The binder covers a mixed surface of helices and loops on a Flavobacteriaceae phosphopantetheine-protein transferase, where aromatic and aliphatic side chains lie among charged ones.

Target sequence: MIELSGDLFKITKKQIHVWFINLDITEEKIIHLNHFLSEDEIIKASKFRFKKDKNCSIISRGALRLLSGKYLNTNPKTIKFKYGDFGKPYYDMHTELKFNVSHSGNMAVIAFVLNCEIGVDIEKLKYDFEVMDIVDNYFSESEIESLKKLPGQDQVKGFYRCWTRKESFIKAKSKGLSFPLDAFSVSINSDEEAEISETKWDKKEKDLWNLFSFTPQKEYIGAVSVRGNIENIKYFNLNELL

Starting binder, 66 residues: MKEKILEYFLDLHETYSDDFKDLLSGYDDETLERALKKFKAKFPAEKLKGQSARMVMAIFYLNILK

Backbone model:
């Protein structure tokens, strides 16, 4: 864990800060995070049927408010959010800080950047799920070909690389389910080297984007897309501060 | 029928996106009913547990409904 006395919450232009959150925390810590929520968020959390989903809602939004309060130097509870046409949240205040969130399984992720469009996605790998039965309907032809060339045991990981990288890009563009997934391509052959390789509507647009892949723990894959010049990405574990 | 699908996704993943609601509005009840039956048969709830809501909604829309 990076020391709290450092400049942990100072983010500069051309940096991305990515916070990982393991959702399997103590009831005491969940109650602590719940105190940051607004009244309507507390009500929303209370409507979930299952405790796991309620806790995920509390932890994810509580973490977002806690971290946002640190970056913005303001009371976490007073932060207001707006939502775009496709449900993407953003700050209802004048700030250069931008964020995006995602959760899957027992993990959540929150990514921050200054003055850039940003999207983040995380997925828990599921091996009992027939991923190759569904790729033909929405991945690009080149992505499908690359997946089929992988050994069978690697195809599941390849699918989740493709999915998270594409989802991070779609979310960064503030788009939803109707965005044509076959209109652009991402690389899938490596955990380390991730890129947007094709944007059919404008062949130069892919060059404006930075794409990073990460593996926050075993059986999870994620990606973050940012429109702009990015020089480094920093990863943090929020659980070490709770 | 739309409401039943939305309630199913609420039960499964506690949320759905606004554009998912709009996409469902483009289909009649018979089509939506067939799609939900096919979806449940091909993707049992226990296999979808832990996947993100966006992935599960995309599977329903792109692989079953559309």
């Amino acid at each position: 864990m990076i020391e709290l006395s450092g400049d942990l919450f100072k983010i500069t232009k051309k940096q991305i800060h990515v916070w990982f959150i393991n959702l399997d925390i103590t009831e005491e810590k969940i109650i602590h995070l719940n105190h940051f929520l607004s009244e309507d968020e507390i009500i929303k959390a209370s409507k979930f049927r299952f405790k796991k989903d309620k806790n995920c809602s509390i932890i994810s939004r509580g973490a977002l408010r806690l971290l946002s309060g640190k970056y913005l130097n303001t009371n976490p509870k007073t932060i207001k959010f707006k939502y775009g046409d496709f449900g993407k949240p953003y700050y209802d205040m004048h700030t250069e800080l931008k964020f995006n969130v995602s959760h899957s399984g027992n993990m959540a992720v929150i990514a921050f950047v200054l003055n850039c469009e940003i999207g983040v996605d995380i997925e828990k790998l599921k091996y009992d799920f027939e991923v190759m039965d569904i790729v033909d309907n929405y991945f690009s032809e080149s992505e499908i070909e690359s997946l089929k060339k992988l050994p069978g045991q690697d195809q599941v990981k390849g699918f989740y690389r493709c999915w998270t990288r594409k989802e991070s890009f779609i979310k960064a563009k503030s788009k939803g389910l109707s965005f044509p997934l076959d209109a652009f391509s991402v690389s899938i052959n490596s955990d380390e080297e991730a890129e947007i390789s094709e944007t059919k509507w404008d062949k130069k647009e892919k060059d404006l984007w930075n794409l990073f892949s990460f593996t926050p723990q075993k059986e999870y894959i994620g990606a973050v897309s940012v429109r702009g010049n990015i020089e480094n990405i920093k990863y943090f574990n929020l659980n070490e501060l709770l | 029928m739309k409401e039943k699908i939305l309630e199913y996704f609420l039960d499964l993943h506690e949320t759905y996106s606004d554009d998912f609601k709009d996409l469902l509005s483009g289909y009649d009840d018979e089509t939506l009913e067939r799609a939900l039956k096919k979806f449940k048969a091909k993707f049992p709830a226990e296999k979808l547990k832990g996947q993100s809501a966006r992935m599960v909604m995309a599977i329903f829309y792109l692989n079953i409904l559309k």

All structures and binding outcomes here are computed, and none has been checked by experiment. Replacements are always in the binder, and the residues they touch are the target's.

Round 1 changes serine 52 to glutamine, in a loop where the serine hydrogen-bonds to the target's Glu123. Computed binding goes down, and the start remains the running best. Gln52 reaches Ser102, Asp121 and the His103 backbone with hydrogen bonds but only rests against Glu123. The new bonds may not repay the cost of confining a longer polar side chain.

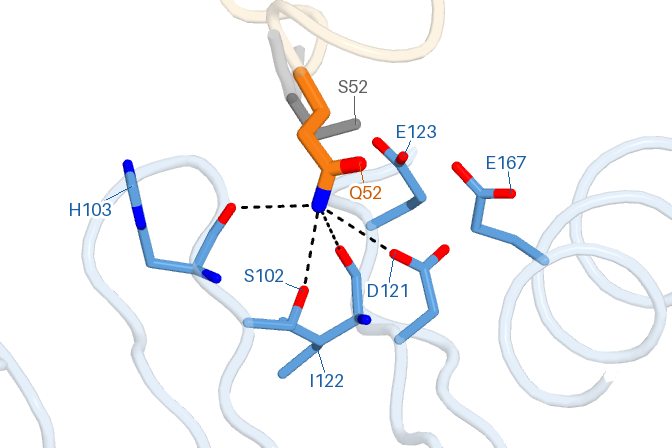
Serine 52 to glutamine near Ser102, Asp121 and Glu123, with the old side chain gray, the new one orange and target residues blue. Throughout, dashed lines are the polar contacts of just the one model drawn; the description keeps to bonds found in a majority of the models.

Round 2 takes alanine 58 to threonine in helix 4, against the target's Trp163. The replacement is computed to be favorable and is carried forward. Thr58 meets the same ring, perhaps filling the space more snugly, and the binder's Lys42 and Leu48 gain contacts with the target's Asp133 and Phe129.

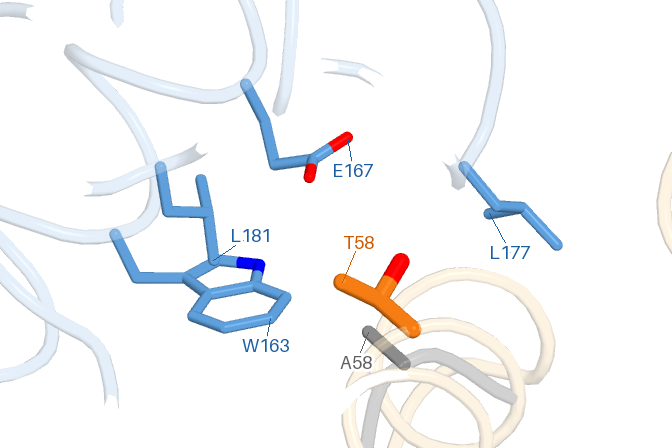
Alanine 58 to threonine beside the target's Trp163.

In round 3, arginine 54 to asparagine alters a helix 4 residue that forms a salt bridge with Glu167 and touches Lys171 and Leu177. The variant is a poorer predicted binder than the running best. Asn54 offers only a hydrogen bond to Glu167, suggesting that charge and reach matter here.

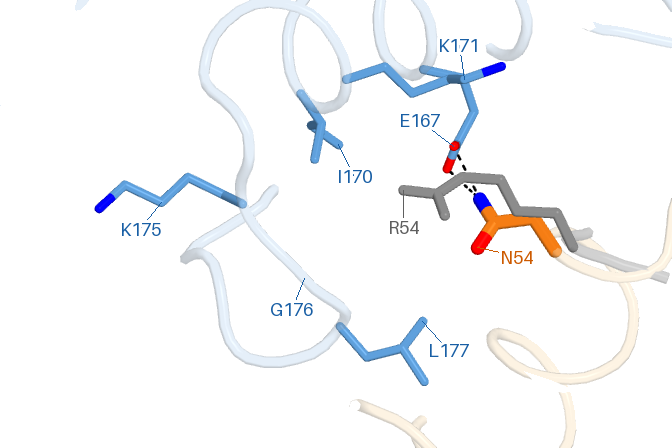
Arginine 54 to asparagine, with the target's Glu167, Lys171 and Leu177.

Round 4 changes lysine 47 to methionine, at a loop position hydrogen-bonded to the Asp128 backbone. Computed binding is about level, so lysine stays. Methionine lies against Asp128 and Phe129, which may offset the lost bond.

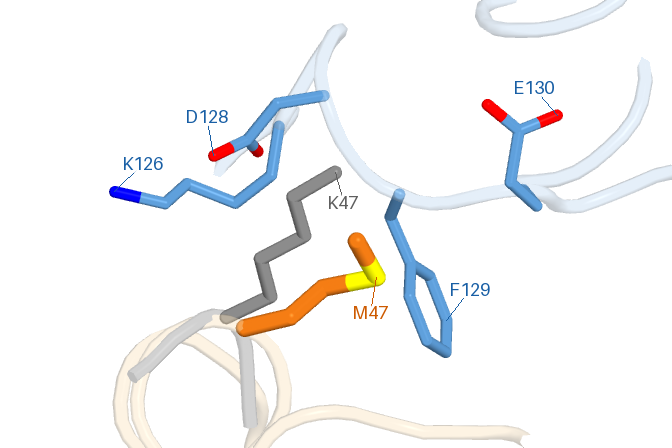
Lysine 47 to methionine near the target's Asp128 and Phe129.

Round 5 turns glutamine 51 to lysine. This loop glutamine leans on Lys126 and Phe129 and hydrogen-bonds to Tyr160. The replacement is predicted to be damaging. Lysine keeps the packing but loses the bond, and its charge may sit badly beside the target's Lys126.

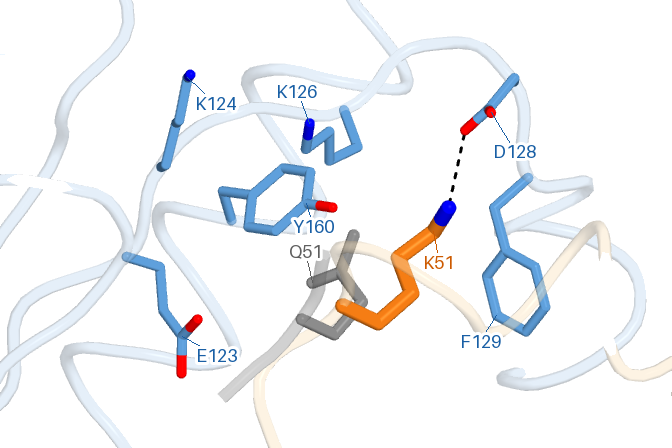
Glutamine 51 to lysine among the target's Lys126, Phe129 and Tyr160.

Round 6, glutamine 51 to arginine, starts from those same contacts. Computed binding goes down. Arginine preserves both the packing and the Tyr160 bond, so losing that bond cannot explain both results. Positive charge near Lys126 is a plausible common cause.

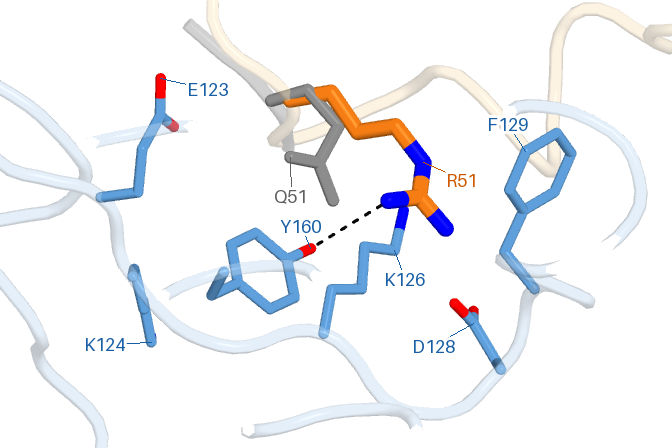
Glutamine 51 to arginine among the target's Lys126, Phe129 and Tyr160.

Round 7 takes leucine 62 to histidine in helix 4, where leucine touches only Tyr138. This is a better predicted binder and becomes the running best. His62 contacts Tyr138, Ser178 and Leu181 and hydrogen-bonds to the backbone of Leu177 and Phe179. Its ring can both pack and bond, which likely suits a loop with backbone groups available.

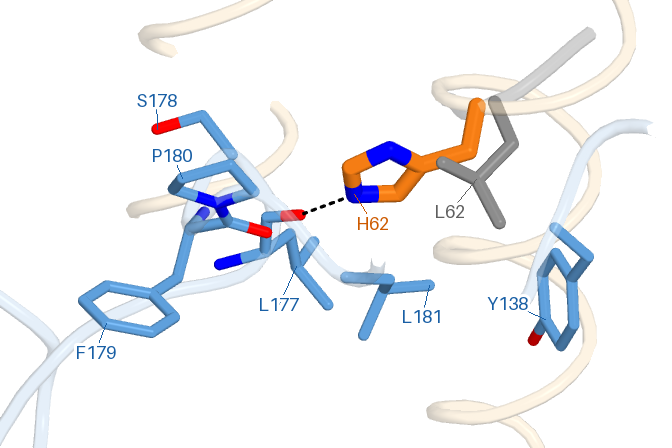
Leucine 62 to histidine, with the target's Tyr138 and the loop from Leu177 to Leu181.

Round 8 combines aspartate 19 to proline with arginine 54 to glycine. Asp19, in helix 2, touches Phe86 and Leu177 and bonds to the latter's backbone, while Arg54 pairs with Glu167 and touches Leu177. Computed binding drops sharply. Pro19 lies against Phe86 and Gly87 without the bond, and Gly54 makes no lasting contact. Both residues can also destabilize helices, and their effects cannot be separated.

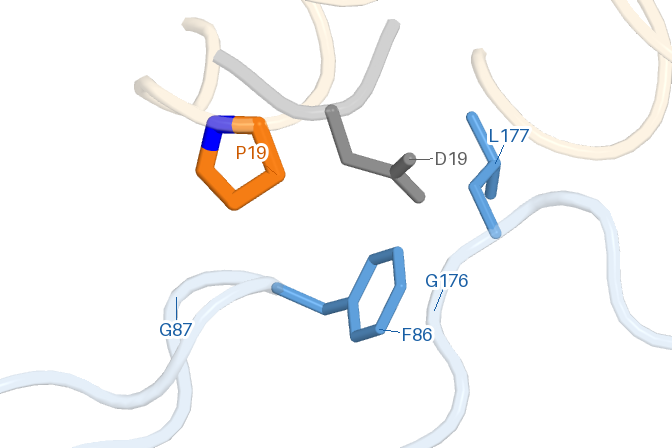
Aspartate 19 to proline near the target's Phe86, Gly87 and Leu177.

Round 9 pairs phenylalanine 20 to threonine in helix 2 with tyrosine 61 to serine in helix 4. The original rings rest on Leu177 and Ser178, respectively. Together the replacements are predicted to be severely damaging. Thr20 only grazes Leu177, although Ser61 bonds to its backbone. Lost aromatic bulk at either site or both is a likely cause.

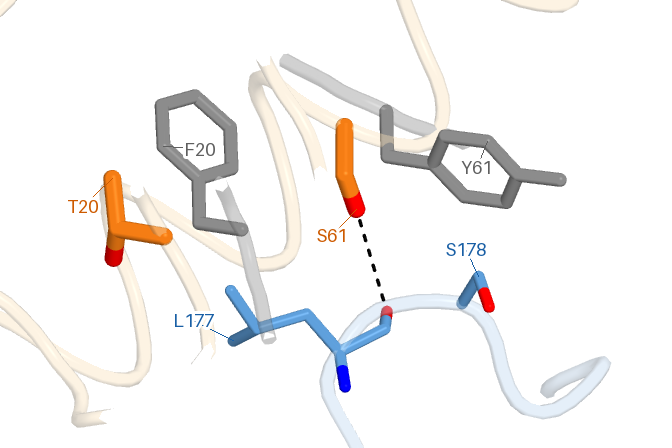
Phenylalanine 20 to threonine and tyrosine 61 to serine, with the target's Leu177 and Ser178.

Round 10 changes aspartate 11 to serine in helix 1, which here just brushes Arg49. The replacement is predicted to be tolerated, but is not kept. Ser11 has no regular partner, suggesting that this edge position contributes little.

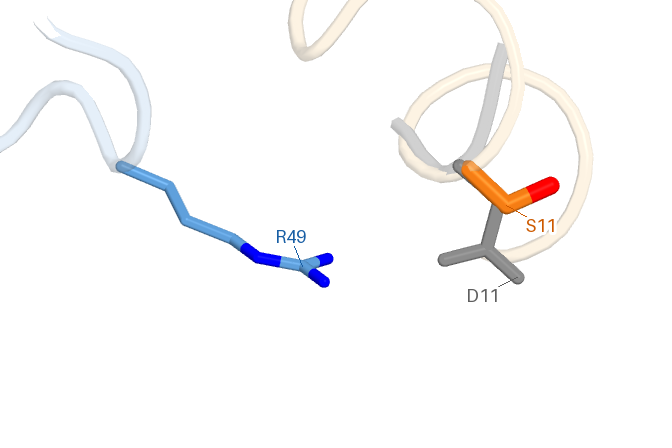
Aspartate 11 to serine near the target's Arg49.

In round 11, lysine 42 to glutamate reverses a helix 3 charge in marginal contact with Asp133. It is computed to be unfavorable. Glu42 finds no stable contact, and repulsion from Asp133 could be responsible, since charges act without touching.

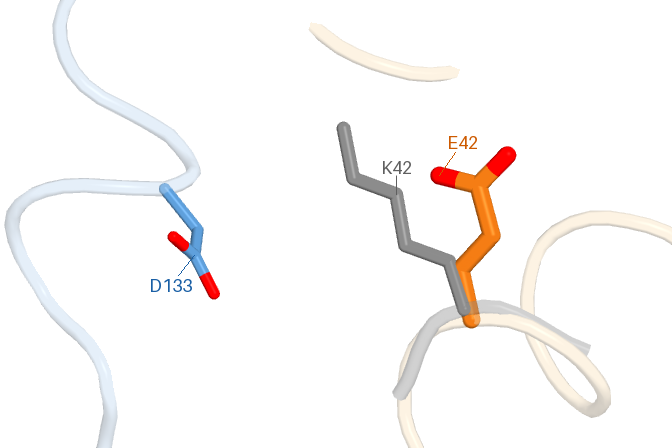
Lysine 42 to glutamate near the target's Asp133.

Round 12 takes histidine 62 to methionine, at the position that touches Tyr138, Ser178 and Leu181 and bonds to the target's loop backbone. Computed binding falls. Like leucine, methionine touches only Tyr138, supporting the idea that hydrophobic bulk cannot stand in for histidine's hydrogen bonds.

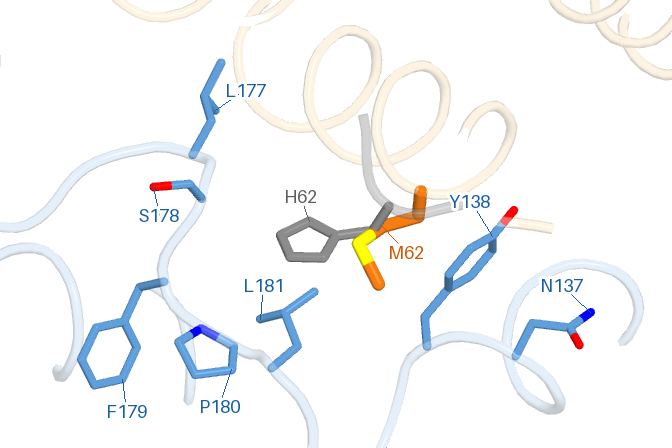
Histidine 62 to methionine, with the target's Tyr138, Leu177 and Phe179.

Round 13 changes phenylalanine 20 to lysine, where the ring lies against Leu177. The result is a far poorer predicted binder. Lys20 has no persistent contact with the target, and the binder's Glu14 shifts from the target's Arg49 and Phe50 toward Lys52. A charged side chain is probably a poor cover for the nonpolar Leu177.

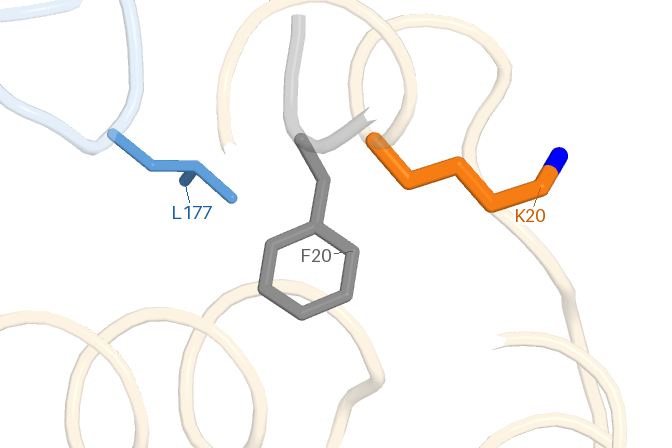
Phenylalanine 20 to lysine beside the target's Leu177.

Round 14 turns tyrosine 61 to histidine, at the contact with Ser178. This is computed to be strongly unfavorable. His61 still touches Ser178, so its own contacts do not explain the drop. The binder's Leu23 and Thr58 lose contact with the target's Ser178 and Tyr138, hinting that tyrosine supports the surrounding packing.

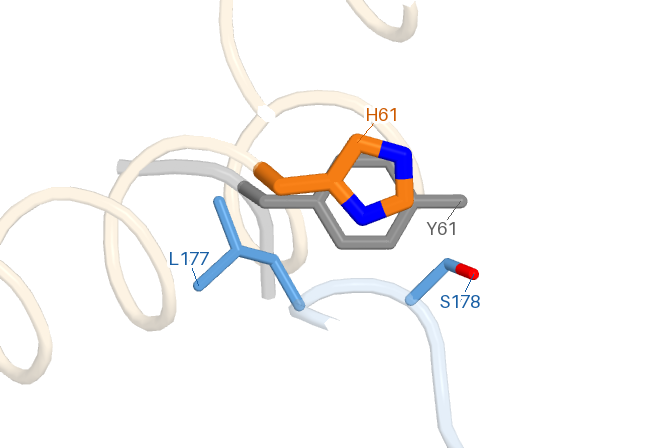
Tyrosine 61 to histidine beside the target's Leu177 and Ser178.

Round 15 joins glutamine 51 to tyrosine with arginine 54 to histidine. Besides their packing, the old residues supply the Tyr160 hydrogen bond and the Glu167 salt bridge. Computed binding goes down. Tyr51 stays against Lys126 and Phe129 without the bond, while His54 touches Leu177 and holds Glu167 only by a hydrogen bond. Either loss could contribute.

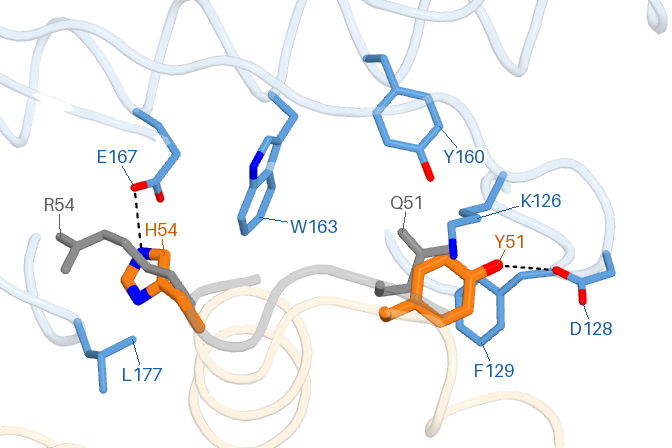
Glutamine 51 to tyrosine and arginine 54 to histidine, with the target's Lys126, Tyr160 and Glu167.

Round 16 combines phenylalanine 43 to methionine, in a loop against Phe129 and Ile134, with threonine 58 to serine, against Tyr138 and Trp163. The pair is predicted to be advantageous, and both enter the running best. Each keeps its partners, and Ser58 adds a hydrogen bond to Tyr138. Elsewhere, the binder's Glu14 gains a salt bridge to Arg49, and its Lys42 bonds to the Asp133 backbone. A better placed hydroxyl or a more adaptable methionine may help, but neither is tested alone.

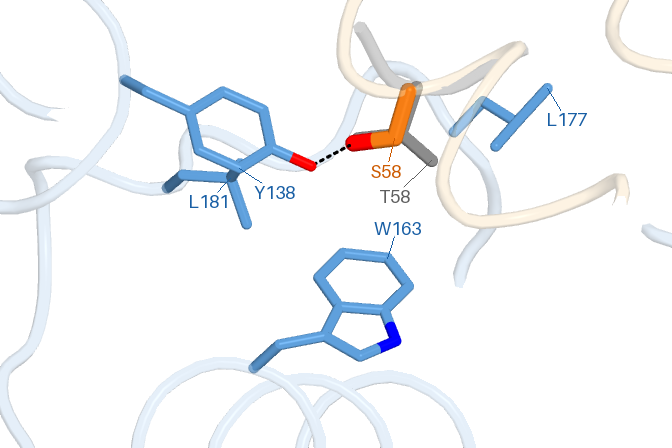
Threonine 58 to serine near the target's Tyr138 and Trp163.

Round 17 changes phenylalanine 20 to leucine, again at the Leu177 contact. Computed binding hardly moves, and phenylalanine is retained. Leu20 maintains the contact that threonine and lysine largely give up, so the position seems to need hydrophobic bulk, aromatic or not.

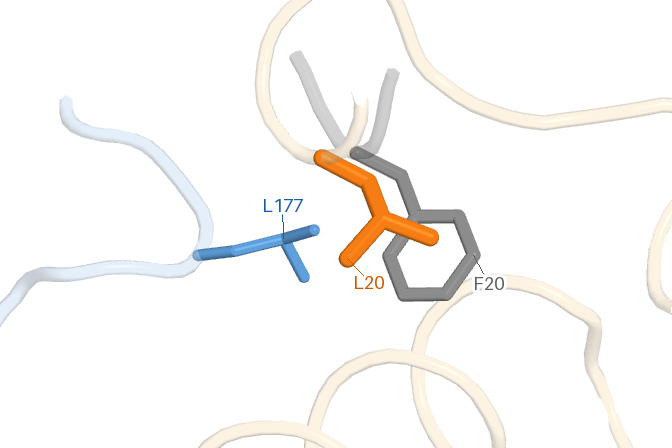
Phenylalanine 20 to leucine beside the target's Leu177.

Round 18 takes glutamate 46 to glycine, at a loop position that scarcely reaches Lys126. The replacement is predicted to be neutral, leaving the running best unchanged. Gly46 makes no consistent contact, and there was apparently little to lose.

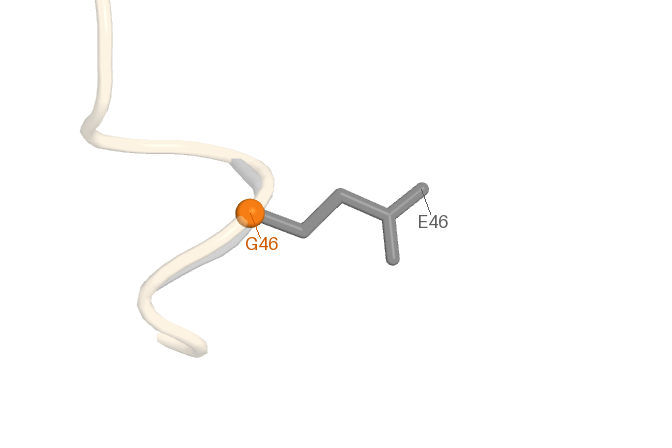
Glutamate 46 to glycine, with no target residue close enough to draw.

The best design overall comes from round 16 and is a far better predicted binder than the start, with a confidently modelled interface. It carries phenylalanine 43 to methionine, alanine 58 to serine and leucine 62 to histidine.

Its sequence: MKEKILEYFLDLHETYSDDFKDLLSGYDDETLERALKKFKAKMPAEKLKGQSARMVMSIFYHNILK

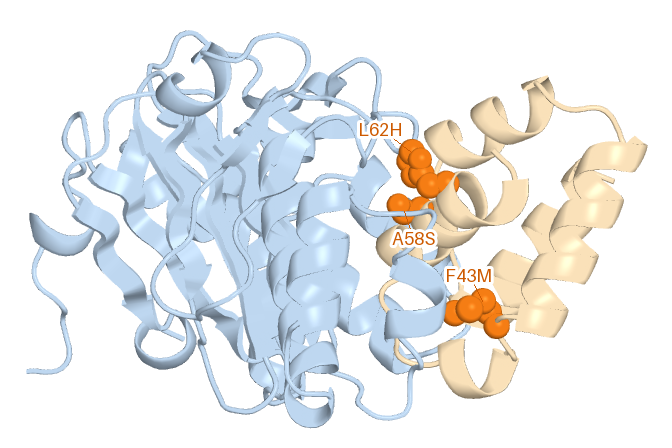
The whole final complex, with the target pale blue, the binder pale orange and side chains that differ from the start as orange spheres.

The predictions favor an interface built around binder helix 4. They prefer histidine at 62, bonded to the backbone of the target's Leu177 and Phe179, a small hydroxyl-bearing residue at 58 by Tyr138 and Trp163, arginine at 54 opposite Glu167, and tyrosine at 61 against Ser178. The binder's Met55 and Ile59 cover the target's aromatic residues, though neither is varied.

Around that helix, the predictions favor phenylalanine or leucine at 20 against the target's Leu177, glutamine at 51 for Tyr160, serine at 52 for Glu123, and lysine over glutamate at 42. Methionine fits at 43 and aspartate at 19, although both are judged only through paired replacements. Binder positions 11, 46 and 47 appear more forgiving. The changes to avoid are positive charge near the target's Lys126, negative charge near Asp133, a polar residue at binder position 20, smaller side chains at 54 and 61, and probably proline or glycine within the contacting helices.